Interviewer: What is the target?

Designer: An SRPBCC family protein from Psychrobacillus, possibly just one domain of it. The binder is a nanobody.

Interviewer: Here is the target sequence: MKNDTEIVQIKKDLHVESSIDIVWNAWMNNNIVSQWFAPTAIIDPCIGGKYELYFIHGNLKQMNTKGCKIIDLVERQKLMFTWKAPDSFAEIINVEDNLTIIEITLEEIETNLTKINLIHSGFSKTEDWNEAFSWHDNAWTSVLSSLKSELEKGNGDLCCEPLEEKN

And here is the starting nanobody: QVKLEESGGGLVQAGGSLRLSCAASGRNFGLYEMGWFRQTPGKERELVAAISPFGSKTHYADSVKGRFTISRDNAKSTVYLQMNSLKPEDTAVYYCAAESLMTGRTYWGPGTQVTVSS

Here is the predicted structure of the unmutated complex.
């Protein structure tokens, strides 16, 4: 049985009409993260600090990245953190020391125009990881669209928010 | 889980140089802060140098600053210690260490002897 060591990656990029400082804070400040990414976030902005997202409002036990950490941090330039997949993929993906990794890099194009690059790495090429890869590939498109909408128009769209009576 | 194996130790004259290597096996080398420790008989292990998972931060013991350089190559799952201007007091067993940012657990190599003759 051959051991497949090749790692596949999801790659996304977008331009956001916002300053690099504002975009950086949108990833690092839990009060801003909660407007576009996840209803609750616990973020400790240092290497080894928490980067935990809780995707179900009022539920801290399901659909979360509890235990995930920042593994690299270069102010206004680079953020890397570990990731946990939705509960349906947990037995395959959310194995200790085997978590996938999110890398965010920022590039200032103009004072109020920032390029965001996202790389999600650590997916195995084996068939049992294919559904998780596809799910995250689609999800990141929605998540980054939410970020752009929040920063340009104040209209973030949380992807996993439970049904509730808004307004 | 990570397994560590040091190499590059040996005997060297004072003022000389050595380069230690530590090969790591296991997944996700980028989840680990890497370090070099050293120990002489009868003393506790002491930190020599440490490097963050992607190399953005380094730390050195005062006794080796300016003489030793820690580096890592994540593509090769390897950490290095370049030791220049060696002194007899640098004589020790040098241990590679990996600390998981996820669990806080530390994994150790078996150590490599460095002997600096006067």
């Amino acid at each position: 049985m051959k051991n497949d060591t090749e790692i596949v990656q999801i790659k996304k990029d977008l331009h956001v009409e916002s300053s690099i400082d504002i975009v950086w804070n949108a990833w690092m400040n839990n009060n801003i993260v909660s407007q576009w990414f996840a209803p609750t976030a616990i973020i400790d902005p240092c290497i080894g600090g928490k980067y935990e997202l809780y995707f179900i409002h009022g539920n801290l036990k399901q659909m979360n990245t509890k235990g995930c950490k920042i593994i690299d941090l270069v102010e206004r330039q680079k953020l890397m953190f570990t990731w946990k997949a939705p509960d349906s993929f947990a037995e395959i993906i959310n194995v200790e020391d085997n978590l996938t990794i999110i890398e965010i890099t920022l590039e200032e194009i103009e004072t109020n125009l920032t390029k965001i690059n996202l790389i999600h790495s650590g997916f195995s090429k084996t068939e049992d990881w294919n559904e998780a890869f596809s799910w995250h590939d689609n999800a990141w498109t929605s998540v980054l669209s939410s970020l752009k909408s929040e920063l340009e128009k104040g209209n973030g769209d949380l992807c996993c928010e439970p049904l509730e009576e808004k307004n | 889980q990570v397994k560590l194996e040091e190499s590059g130790g040996g005997l060297v004259q004072a003022g000389g140089s050595l380069r230690l290597s530590c090969a790591a096996s296991g997944r996700n080398f980028g989840l680990y802060e890497m370090g070099w420790f050293r120990q002489t008989p009868g003393k506790e292990r002491e930190l020599v140098a440490a490097i963050s998972p992607f190399g953005s931060k380094t730390h050195y013991a005062d006794s080796v600053k300016g003489r030793f350089t820690i580096s890592r190559d994540n593509a090769k799952s390897t950490v290095y210690l370049q030791m220049n201007s060696l002194k007899p007091e640098d004589t020790a067993v040098y241990y590679c260490a990996a600390e998981s940012l996820m669990t806080g657990r530390t994994y150790w190599g078996p150590g490599t002897q460095v002997t600096v003759s006067s």

Where does it sit?

Designer: On target strands carrying K69 through V74, M80, T82 and I101, and on loops carrying I47, G48 and E96 through L99. The site mixes hydrophobic side chains with acidic ones. Nanobody numbering runs sequentially along the chain, following no antibody scheme. All structures and outcomes here are model predictions, and none comes from an experiment.

Interviewer: What does L31N/Y32K in CDR1 do?

Designer: It is far inferior to the starting design by the score. Binder L31 originally rests against target I71 and D97, while Y32 only grazes D97. The variant has no reliable pose, so its contacts are unknown. Putting a polar amide beside an isoleucine may be costly, but the two edits cannot be separated here.

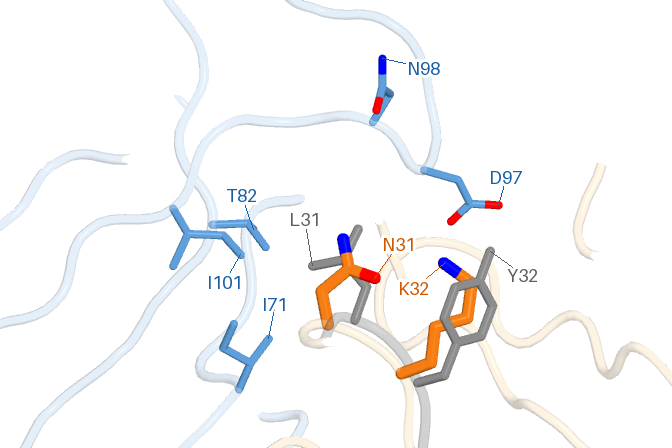
L31N/Y32K near target I71, D97 and I101, with old side chains gray, new ones orange and target residues blue. These views use one predicted model apiece and draw its polar contacts as dashes; the text counts only contacts that most of the models share.

Interviewer: How about R27M/E33A/M102E, across CDR1 and CDR3?

Designer: That is expected to enhance affinity, and it becomes the baseline. Binder M102 lies against target K69 and T82, whereas E102 lies against E96 and L99 and hydrogen-bonds to the D97 backbone, despite the like charge nearby. Position 27 stays peripheral, and 33 has no steady contact either way. Binder Y32 now settles against D97, while Q1 and N28 lose hydrogen bonds involving that residue. No single edit can take the credit.

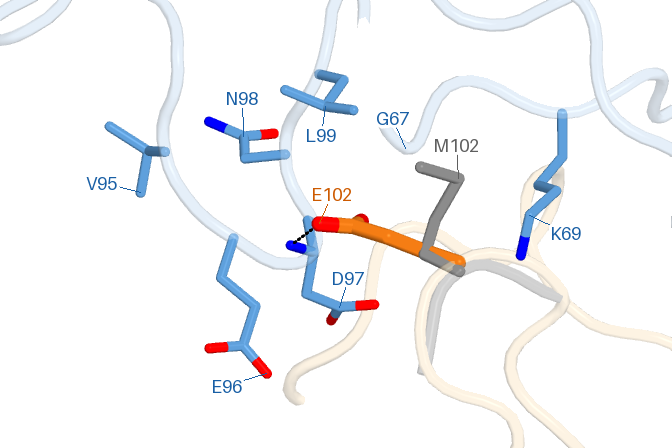
M102E with target K69, E96, D97 and L99.

Interviewer: And S56R, in CDR2?

Designer: Predicted affinity drops sharply. Binder S56 hydrogen-bonds to target D72, and with arginine the model cannot place the nanobody confidently. A positive charge sounds suitable for an aspartate, but this spot probably favors a short hydrogen-bond donor.

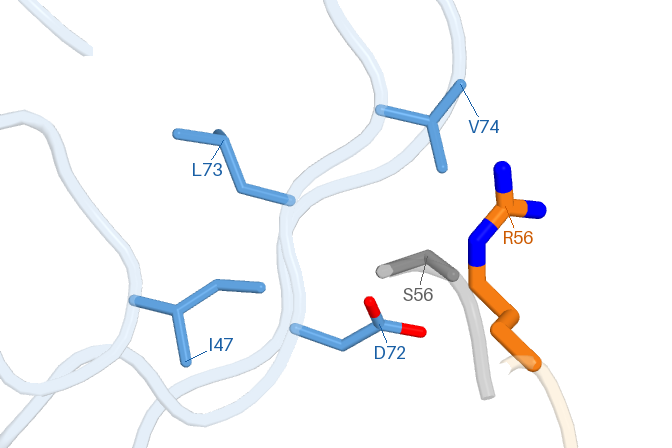
S56R with target I47, D72, L73 and V74.

Interviewer: What happens with N28S/L31N/S56T?

Designer: By the score, it is much inferior to the baseline. There, binder N28 touches target D97, L31 sits among I71, D97 and I101, and S56 bonds to D72. No dependable pose remains. Threonine keeps a hydroxyl but adds a branch, and asparagine makes position 31 polar, so several explanations are open.

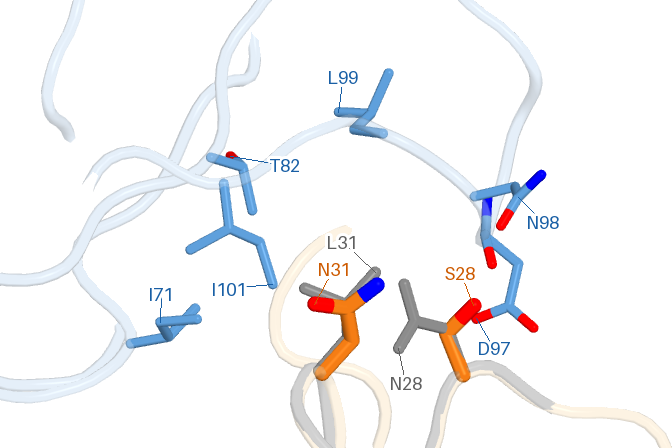
L31N and N28S laid onto the earlier design's pose, near target I71, D97 and I101.

Interviewer: Take L31Y/Y32R/S56W.

Designer: A large reduction in affinity is expected. The edits replace the binder's leucine against target I71 and I101, the tyrosine hydrogen-bonding to D97, and the serine bonding to D72. The new placement is uncertain. Two bulky rings may crowd the interface, although neither is tested alone.

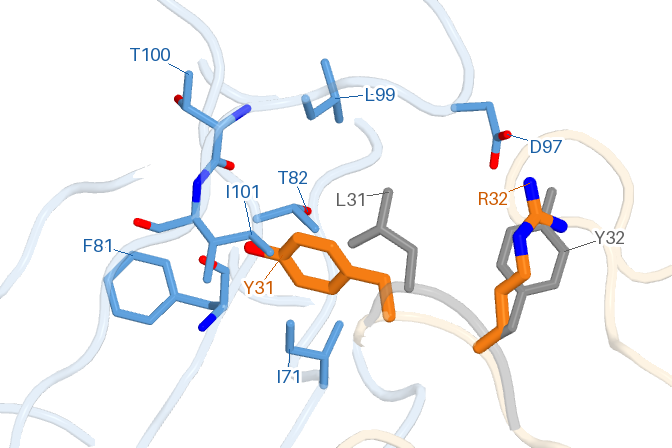
L31Y and Y32R laid onto the earlier design's pose, near target I71, T82, D97 and I101.

Interviewer: Where does Y32A/K57R land?

Designer: It is far inferior by the score. Alanine removes the ring and hydroxyl that binder Y32 presents to target D97. Arginine keeps the charge of K57, which leans on target I47, but has a broader tip. Losing the partner for D97 is a plausible cause, though without a trustworthy pose either edit could be responsible.

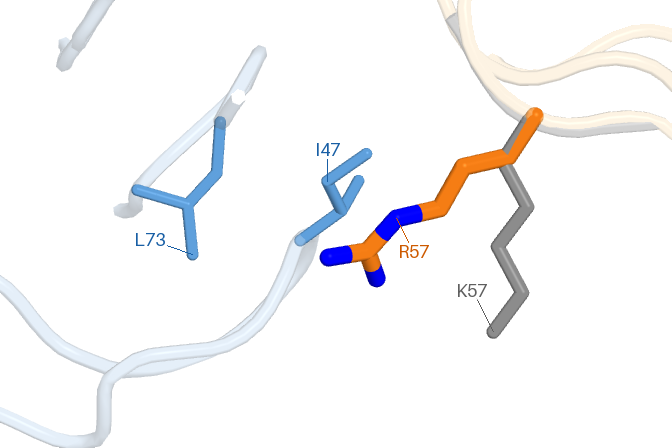
K57R laid onto the earlier design's pose, beside target I47 and L73.

Interviewer: What about L101W, in CDR3?

Designer: It is expected to reduce affinity greatly. Binder L101 nestles against target I47, G48 and I71, and its backbone hydrogen-bonds to K69. Tryptophan yields no convincing pose. Since it is also hydrophobic, I infer that size and shape matter in this space.

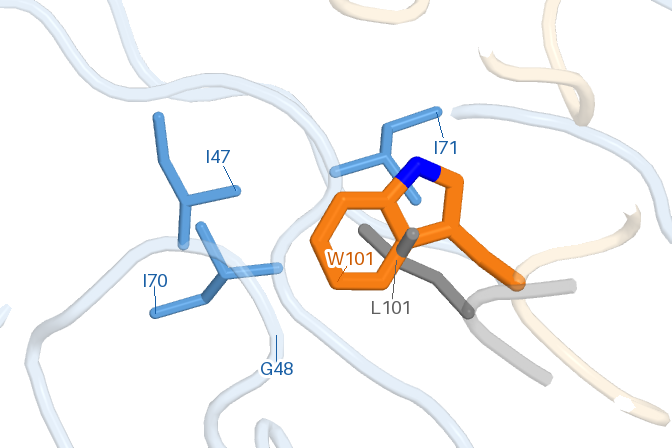
L101W with target I47, G48, I70 and I71.

Interviewer: How does S56G/E102F compare?

Designer: The score marks it as strongly inferior. Glycine lacks the hydroxyl that reaches target D72, and phenylalanine lacks the carboxylate that binder E102 holds near the D97 backbone. The model finds no settled arrangement, so I cannot divide the loss between them.

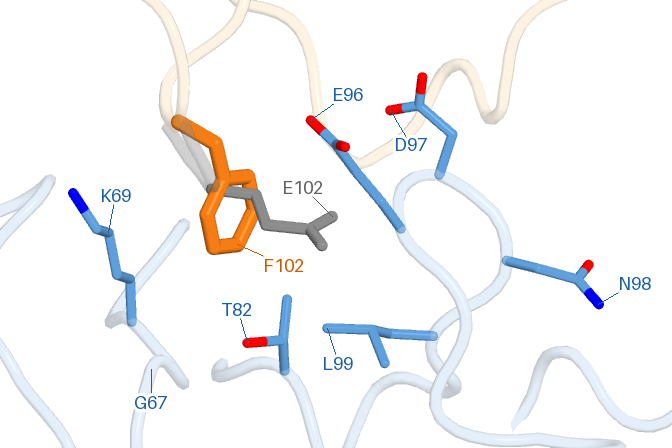
E102F with target K69, T82, E96, D97 and L99.

Interviewer: And Y32F/L101M/T103I?

Designer: Expected affinity falls steeply. Phenylalanine drops the hydroxyl available to target D97, methionine replaces the branched leucine against I47 and I71, and isoleucine replaces a polar threonine beside E96. The resulting pose is unreliable. Modest-looking edits may add up, or one may dominate.

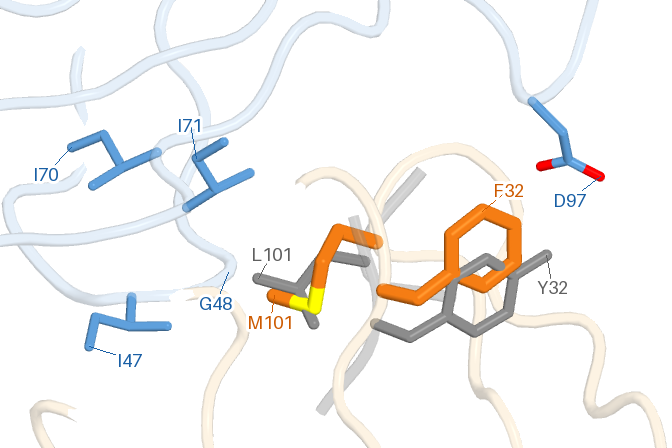
L101M and Y32F with target I47, G48, I71 and D97.

Interviewer: What does S56A do alone?

Designer: It is far inferior to the baseline by the score. Here a pose survives: binder A56 merely brushes target D72, L73 and V74, and the hydrogen bond to D72 is gone. Alanine is essentially serine without its hydroxyl, so crowding is an unlikely explanation. This is the clearest sign that the bond itself matters.

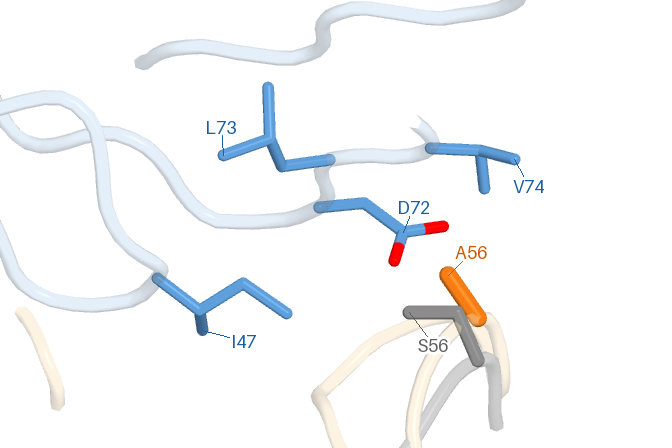
S56A with target D72, L73 and V74.

Interviewer: What is the prediction for L101E?

Designer: A large loss of affinity. The binder's leucine lies against target I47, G48 and I71, and glutamate leaves no credible pose. A carboxylate there would presumably shed water with little compensation. Taken with tryptophan, this suggests the position needs both hydrophobicity and a leucine-like shape.

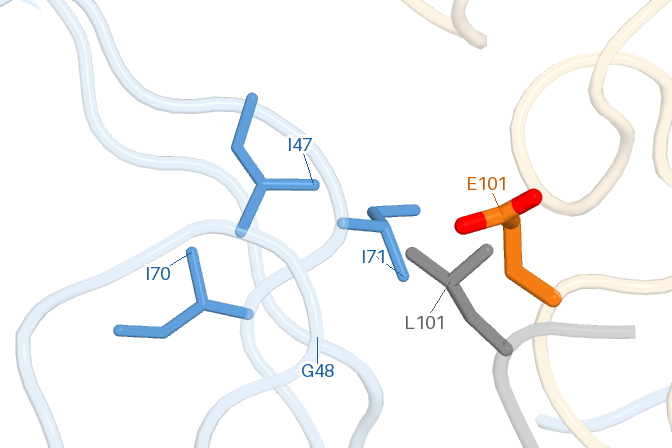
L101E with target I47, G48, I70 and I71.

Interviewer: Consider N28Q/L31Q/K57F.

Designer: That variant is much inferior by the score. It lengthens the amide beside target D97, puts a polar group against I71 and I101, and brings a ring to the position next to I47. Its placement is unresolved. Every variant replacing binder L31 fares badly, which hints that leucine matters, but each carries other edits too.

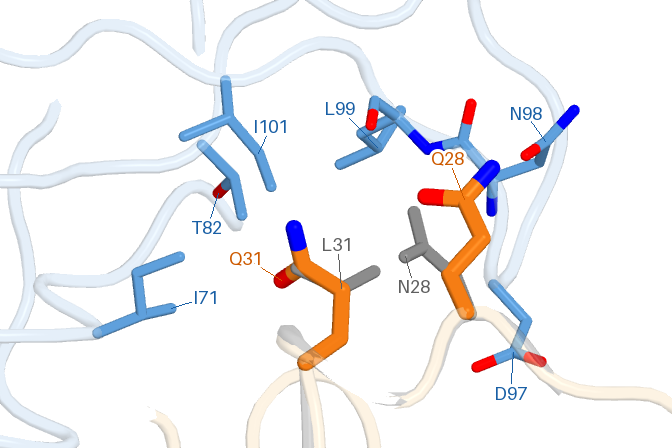
L31Q and N28Q laid onto the earlier design's pose, near target I71, D97 and I101.

Interviewer: What about E102M, which restores the starting residue?

Designer: Expected affinity is essentially unchanged, and the baseline keeps E102. Methionine returns to target K69 and T82, giving up the contacts with E96 and L99 and the bond to the D97 backbone, but also escaping the like charge. The two arrangements seem to balance. The earlier gain may therefore owe more to R27M or E33A, though their sparse contacts do not explain it.

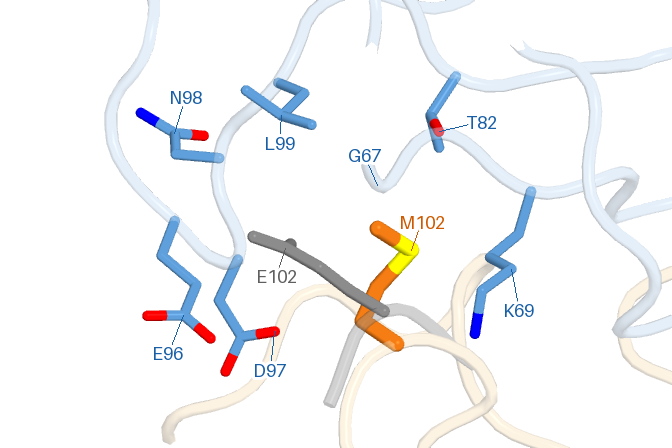
E102M with target K69, T82, E96 and D97.

Interviewer: And Y32K by itself?

Designer: It is superior by the score and is carried into the baseline. Binder Y32 packs and hydrogen-bonds with target D97, whereas K32 forms a salt bridge with it. Binder N28 also regains its bond to the D97 backbone, although E102 now sits near the like charge of E96 too. A positive side chain plausibly suits this acidic loop. That points to L31N as the trouble in the first variant, with the caveat that the background differs.

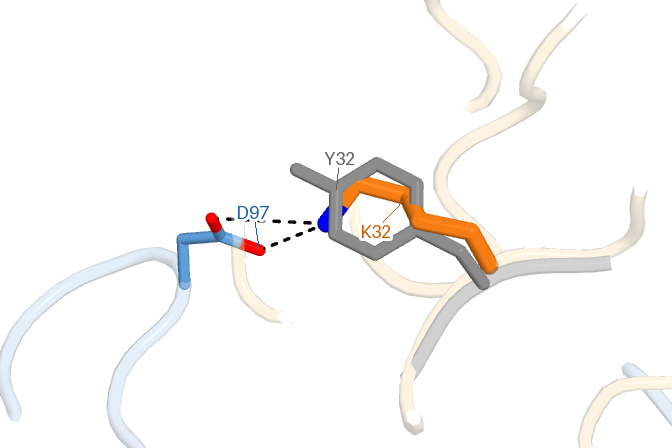
Y32K with target D97.

Interviewer: How does F54E, in CDR2, fare?

Designer: It is expected to reduce affinity substantially. The ring of binder F54 covers target I71, D72 and M80, and with glutamate no firm pose emerges. The edit probably both sacrifices hydrophobic packing and brings a negative charge up against D72.

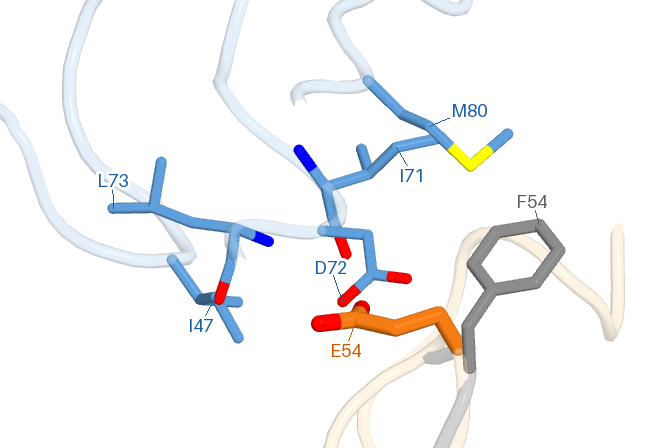
F54E laid onto the earlier design's pose, near target I71, D72 and M80.

Interviewer: What comes of G30T/K57A?

Designer: The pair is expected to enhance affinity, so both edits join the baseline. Binder G30 skims target I71, and T30 skims I101 as well. Position 57 has only a glancing contact with I47 before and after. These small differences do not explain the gain, and neither edit is isolated.

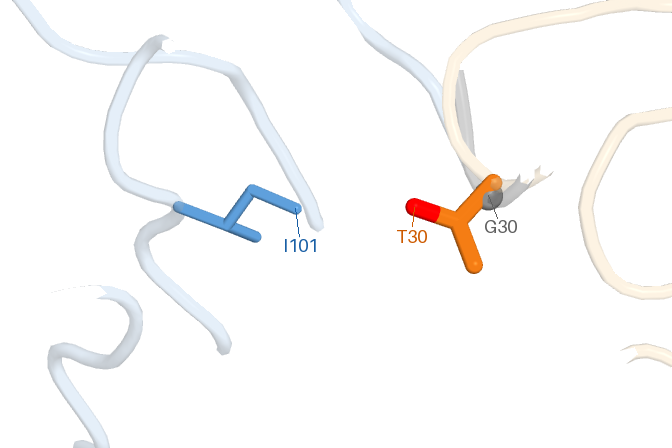
G30T with target I101.

Interviewer: Which design is best overall?

Designer: That last one, carrying R27M/G30T/Y32K/E33A/K57A/M102E. It is far superior to the start by the score, and its predicted interface is moderately confident.

Its sequence is: QVKLEESGGGLVQAGGSLRLSCAASGMNFTLKAMGWFRQTPGKERELVAAISPFGSATHYADSVKGRFTISRDNAKSTVYLQMNSLKPEDTAVYYCAAESLETGRTYWGPGTQVTVSS

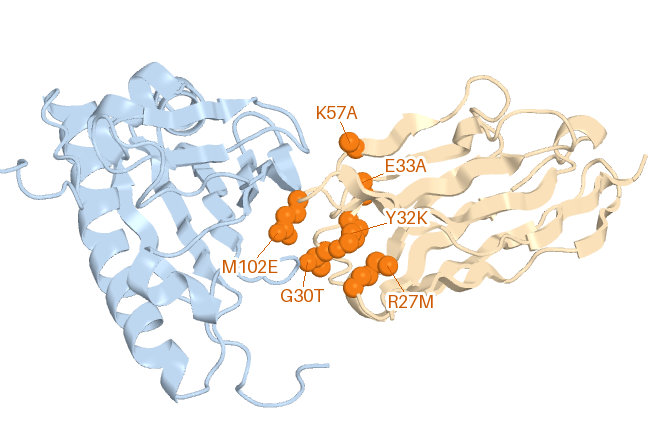
The whole final complex, with the target pale blue, the binder pale orange and side chains that differ from the start as orange spheres.

Interviewer: So what does this target want from a binder?

Designer: The predictions favor hydrophobic cover around target I71, supplied by binder F54, L101 and, on less direct evidence, L31. Beside that patch they favor specific partners for the aspartates: serine at binder 56 for target D72, and lysine at 32 for D97, with N28 bonding to the D97 backbone. Binder 102 accepts glutamate or methionine, and 57 need not be long or charged.

They disfavor acidic residues at binder 54 or 101, a bulky ring at 101, and either removing the hydroxyl at 56 or putting a long side chain there. Polar replacements at 31 also look risky, though they appear only alongside other edits.